A helical minibinder against a rubrerythrin domain

A patch of protein surface that mixes greasy and charged side chains poses an awkward problem: a binder must cover the first kind without stranding the second away from water. The target here, a rubrerythrin diiron-binding domain-containing protein from Candidatus Thorarchaeota, offered such a patch, mostly on helices. All structures and binding effects below were computed, not measured, and could be mistaken.

Target sequence: MSEATSHQHLLKLALTTAANQYDFYLKAADAATTPQVKALLMVLADTEGELVERIRLMMSTGILDAIEEVAKDTFSYDEPDPTPFGMDRTPFARSNPDTDPRLYVCNKALEKEFSGFTFYRSISSRAKSEVIRRLFEYFVSIKSQQIKRIRRVCSTF

Starting binder, 93 residues: NELEEEIERLEKKLEKFEKRRDELFDILMNLIENGEPPGDEFPHDHDDDGGSSGPYDDDSGDDRFQKILEVYPKYQEAQDKIQRTERQIDELR

Predicted complex (target, then binder):
Amino acid sequence: MSEATSHQHLLKLALTTAANQYDFYLKAADAATTPQVKALLMVLADTEGELVERIRLMMSTGILDAIEEVAKDTFSYDEPDPTPFGMDRTPFARSNPDTDPRLYVCNKALEKEFSGFTFYRSISSRAKSEVIRRLFEYFVSIKSQQIKRIRRVCSTF
Amino acid sequence: NELEEEIERLEKKLEKFEKRRDELFDILMNLIENGEPPGDEFPHDHDDDGGSSGPYDDDSGDDRFQKILEVYPKYQEAQDKIQRTERQIDELR
């Protein structure tokens, strides 16, 4: 299999993933009734939309050159905290996280972003191409930032 | 006790989901890098196969990509089950 074909398949998969997450967050934001949750979901959607456009640009301008441009940056990220919100409350005051609309949305977003983080990191650790490893480290850093945003907003609930 | 028995049950489920997740990831990477899944090990849990989900352009070079699109959601589901099971175990401890 040619390396260019493998790059195209990985970019198409990342594009599909980002587009699906964009659609999910946008629809969830449209349905959200809490202003803070709606704002969080719109920020997550905007980030996925920008990622979709960046991946499309990489595919249209030539994978190697576009990937090299992104991969020039050094990306660092904190290990994300996947702990669900709402689990440390007292038994009497404890709400079921699944029944509180804010906590439900927070935990769903957290699950989605952590799954994406794990997937992209697995690709980065297994990929044979250095350029692909650096590209998926970039995607990993984005997911780490998204998880931080979720935790910053959702920890206040 | 009953709590320890439940944790053991969940730990066995977790191992099963982890094995399935790893198998699906290997299939994905083989499809991406080598073009063929190993033999007849393409896993299918339920009939959540491509029974007709949105239209994609027919691209003959994309038969492999269509298989990638079929496997990727199954990988995601296995990963979600792992996360849920880990959470359930943590809640019991």

The binder met the target through two helices. Each round made substitutions in the reference, the best design up to that point.

Round 1 combined L31Y, at a first-helix position with no steady target contact, and R87E, at a second-helix arginine that formed a salt bridge with target E111. The variant was predicted to be the weaker binder, and it could not be placed reliably. A glutamate facing E111 would trade attraction for repulsion, though the tyrosine may also have contributed.

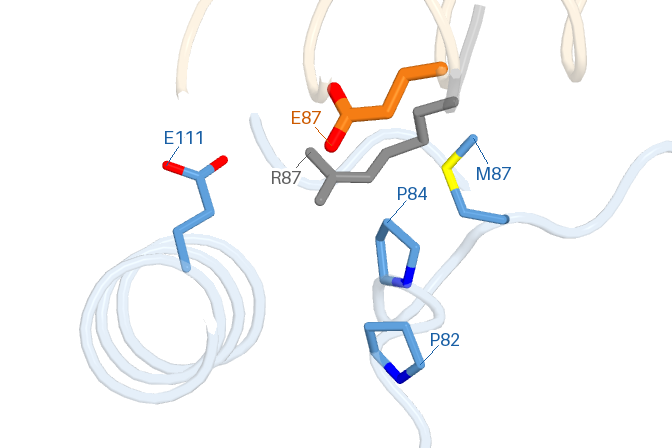
R87E near target P84, M87 and E111, with the old side chain gray, the new one orange and target residues blue. Throughout, dashed lines are the polar contacts of just the one model drawn; the discussion ignores those that don't recur across predictions.

Round 2 tried F25H in the first helix, where the phenylalanine lay against target F119, S122, I123 and R126. We would expect weaker binding than the reference's. No dependable pose emerged; histidine was probably too polar for this largely greasy spot.

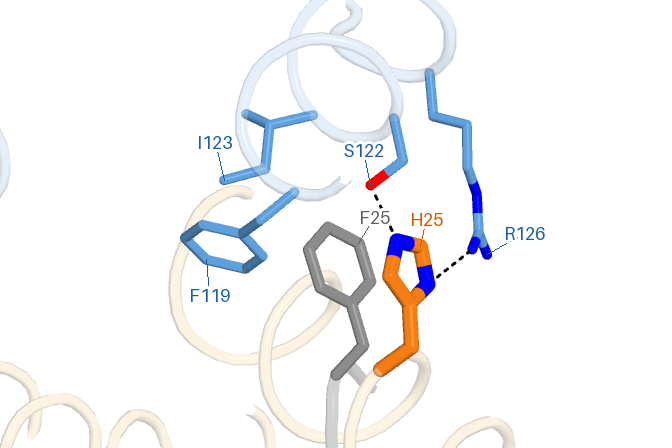
F25H beside target F119, S122, I123 and R126.

Round 3 made Y72I in the second helix. The tyrosine rested on target L13 and F119 and hydrogen-bonded to T17. Predicted binding weakened relative to the reference, and the placement became uncertain. A short, branched side chain may not span that surface as a ring does.

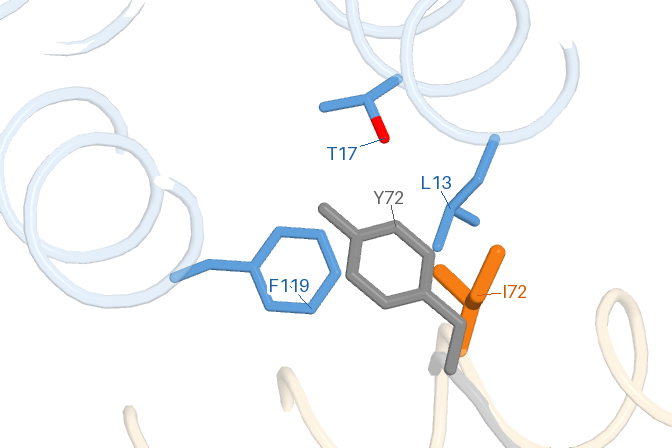
Y72I overlaid on the reference pose, with target L13, T17 and F119.

Round 4 introduced G35M at a loop glycine that only grazed target M1. The substitution was expected to weaken the complex. There was no trustworthy pose to explain why, though the loop may need glycine's backbone freedom.

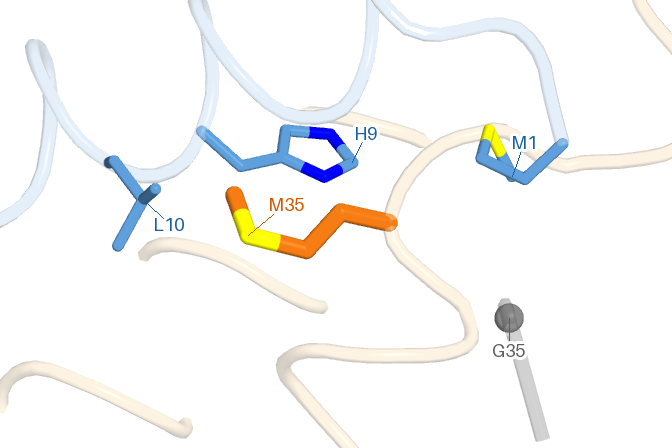
G35M overlaid on the reference pose, near target M1, H9 and L10.

Round 5 tested Y72M, again replacing the tyrosine that touched target L13, T17 and F119. The variant was expected to fall short of the reference in binding. Its position on the target was unresolved. Methionine has length, but perhaps lacks the flat, rigid face needed here.

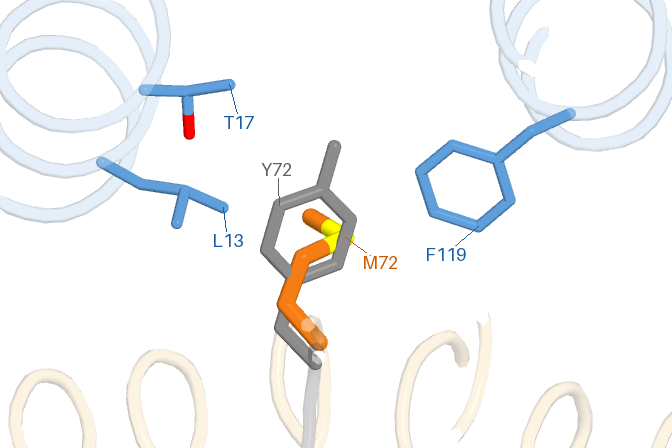
Y72M with target L13, T17 and F119.

Round 6 made Q79I in the second helix, where the glutamine brushed target S115 and T118. This variant was modelled as weaker than the reference, with no settled pose. Isoleucine may be a poor neighbor for those hydroxyls, but such faint contacts explain little.

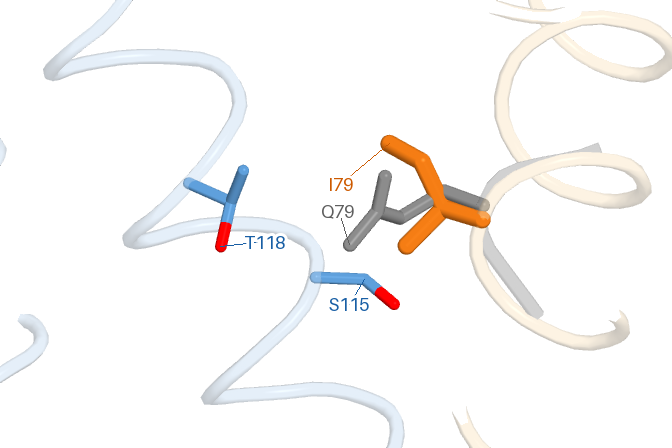
Q79I overlaid on the reference pose, beside target S115 and T118.

Round 7 tried E33M. This first-helix glutamate made glancing contact with target M1, S6, R126, A127 and K128. We would expect binding below the reference's, and the model found no convincing arrangement. With arginine and lysine nearby, the negative charge was plausibly useful even without a steady salt bridge.

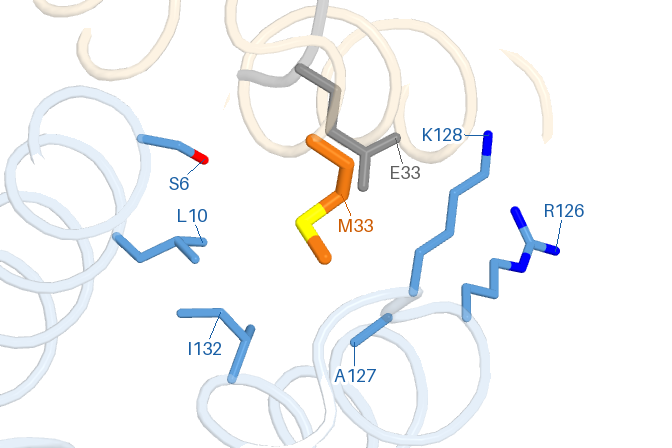
E33M near target S6, R126, A127 and K128.

Round 8 put Y72W in place of the tyrosine lying over target L13 and F119 and bonded to T17. The prediction was for weakened binding. Again the binder could not be positioned with confidence, suggesting that aromatic character was not enough and the double ring was too bulky.

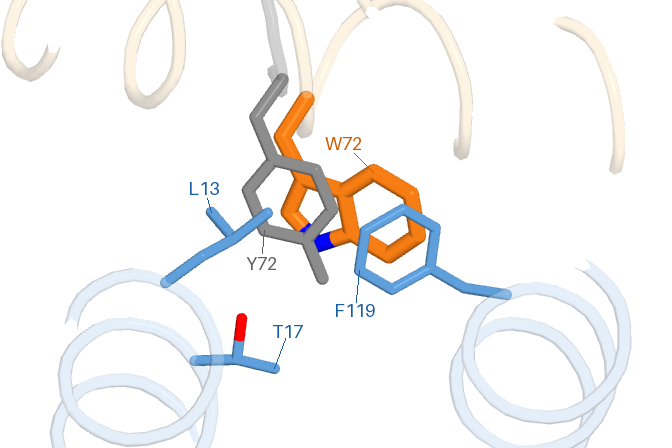
Y72W overlaid on the reference pose, with target L13, T17 and F119.

Round 9 paired I32V with Y72F. The first-helix isoleucine touched target S6, H9 and L10 and made a backbone hydrogen bond to S6; the tyrosine had its contacts with L13, T17 and F119. Together the substitutions were expected to strengthen the complex greatly, and the variant became the reference. V32 kept the hydrogen bond and the packing on S6 and L10, but let go of H9. F72 lost the bond to T17, held L13 and F119, and reached T16. Elsewhere, binder M29 gained target L10, and binder E33 formed a salt bridge with target R126. Trimming a methyl and a hydroxyl may have let the helices seat better, but neither substitution can be credited alone.

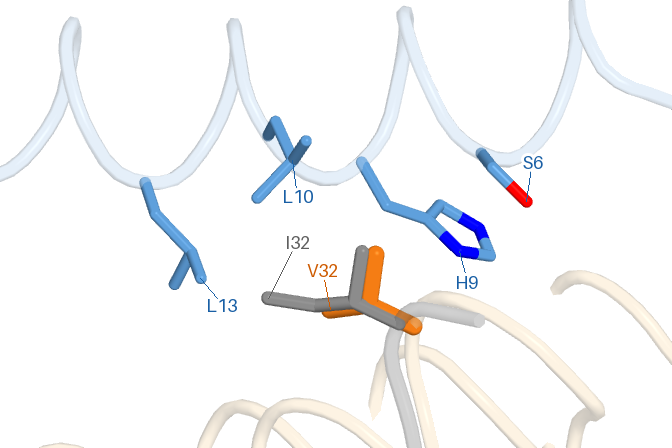
I32V among target S6, H9, L10 and L13.

Round 10 made F72W, enlarging the ring that now sat on target L13, T16 and F119. The variant was expected to fall far short of the reference. It had no reliable pose, as with the earlier tryptophan, which reinforced the inference of a size limit.

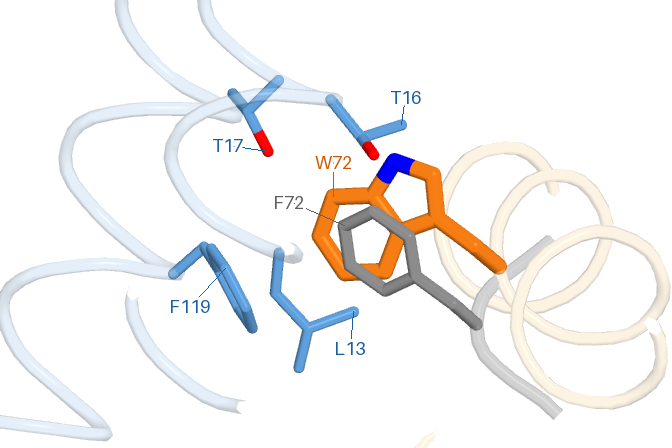
F72W overlaid on the reference pose, with target L13, T16, T17 and F119.

Round 11 combined G61T, at a loop glycine without steady target contact, and R87Y, at the arginine that touched target P84 and paired with E111. The variant was predicted to be much the weaker binder. T61 made no lasting contact either, while Y87 lay on target P84 and M87 without the salt bridge. Losing that charge pair is a likely cost, although threonine could also have strained the loop.

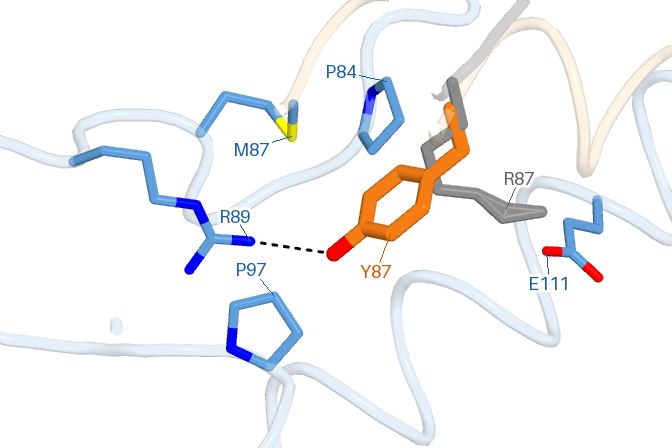
R87Y near target P84, M87 and E111.

Round 12 tried F25I, at the ring lying against target F119, S122, I123 and R126. We would expect stronger binding than the reference's, and this variant took its place. I25 kept F119, S122 and R126 but gave up I123, which binder M29 picked up along with A127. Binder E33 exchanged its salt bridge to R126 for a hydrogen bond to the backbone of target K128. Taken with the histidine result, this suggested that position 25 needed a nonpolar side chain rather than a ring, and that a smaller one let M29 settle in.

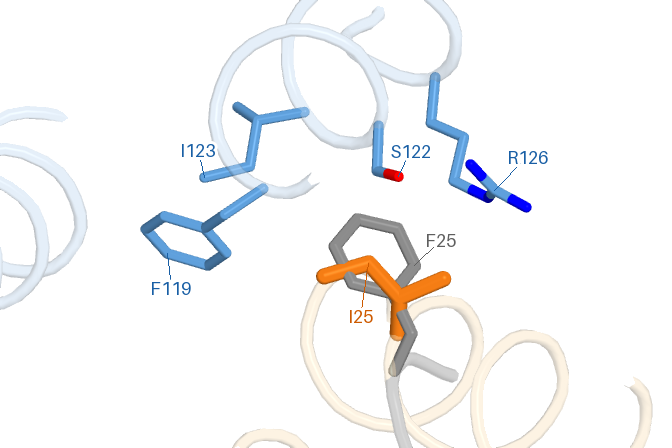
F25I beside target F119, S122, I123 and R126.

Round 13 made F72H, at the phenylalanine covering target L13, T16 and F119. Computed binding weakened relative to the reference. H72 still touched L13 and F119 but lost T16, so a smaller, more polar ring seemed to cover this surface less well.

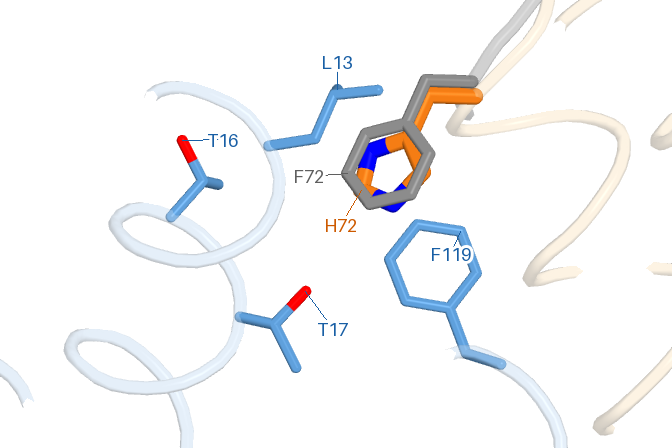
F72H with target L13, T16, T17 and F119.

Round 14 tested L28I, at a first-helix leucine resting on target L13. The substitution was expected to leave the strength of the complex about unchanged, and the leucine was retained. I28 only skimmed L13, implying that close packing from this position mattered little.

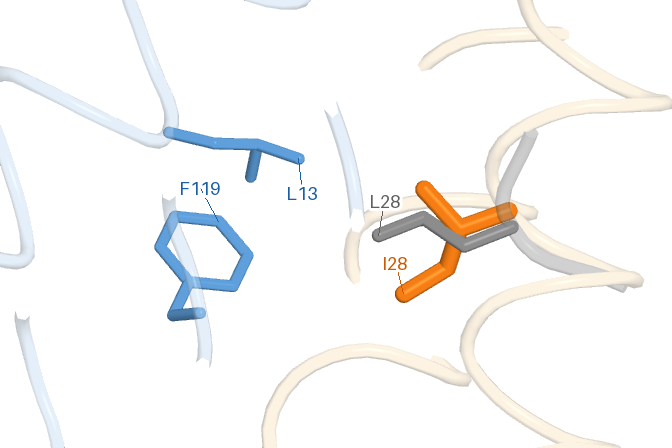
L28I near target L13 and F119.

Round 15 combined two second-helix substitutions: Y75F, where the tyrosine leaned on target F119, and E86L, where the glutamate had no steady partner on the target. The variant was expected to bind less well than the reference. F75 stayed on F119, and L86 remained unengaged. Binder D22 gained a salt bridge to target R126, and binder Q79 and Q83 reached target T118 and F114, respectively. However, Q83 and R87 both lost target E111. That loss may have outweighed the gains, though it cannot be traced to either substitution.

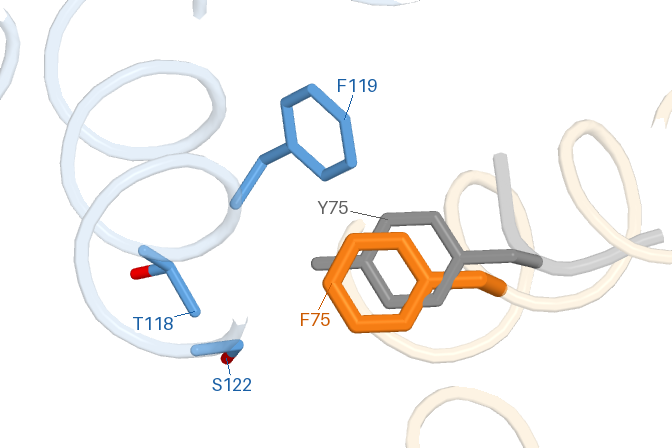
Y75F beside target T118, F119 and S122.

Round 16 made E2A near the start of the first helix, where the glutamate had no steady target contact. The variant was expected to roughly equal the reference in binding and was not carried forward. The alanine was likewise away from the interface, which fits the lack of effect.

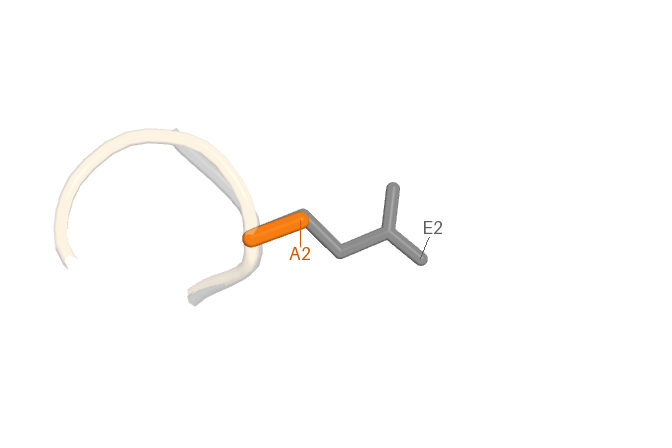
E2A, with no target residue close enough to be drawn.

The best design overall was the round 12 variant, carrying F25I, I32V and Y72F. It was predicted to bind far better than the start, with a confidently modelled interface.

Final sequence: NELEEEIERLEKKLEKFEKRRDELIDILMNLVENGEPPGDEFPHDHDDDGGSSGPYDDDSGDDRFQKILEVFPKYQEAQDKIQRTERQIDELR

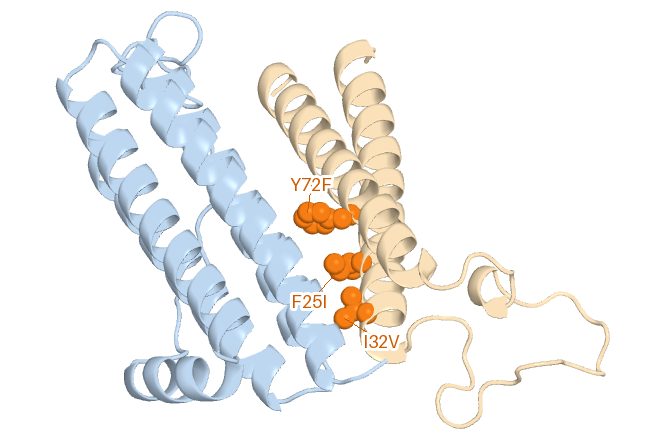
The final complex, with the target pale blue, the binder pale orange and side chains that differ from the start as orange spheres.

For this target, the predictions favored closely fitted nonpolar side chains over L10, L13, F119 and I123. At binder position 72, the best design had phenylalanine across target L13, T16 and F119; tryptophan, histidine, isoleucine and methionine all fared poorly there. Position 25 favored isoleucine over phenylalanine, and phenylalanine over histidine. Valine at 32 suited target S6 and L10, at least alongside F72. Binder M29, F65, I68 and Y75 extended the packing, though their individual contributions were not isolated, and position 28 accepted leucine or isoleucine.

Around that core, the predictions favored keeping the polar partners: binder D26 with target R126, E33 with the backbone of target K128, Q83 with target E111 and S115, and R87 with E111, despite the like charge of target K108 nearby. Every variant seen to give up the E111 salt bridge was predicted to bind worse, although each carried two substitutions. The predictions also argued against replacing loop G35, E33 or Q79 with the greasy side chains tried, even though those positions had hardly touched the target at the start.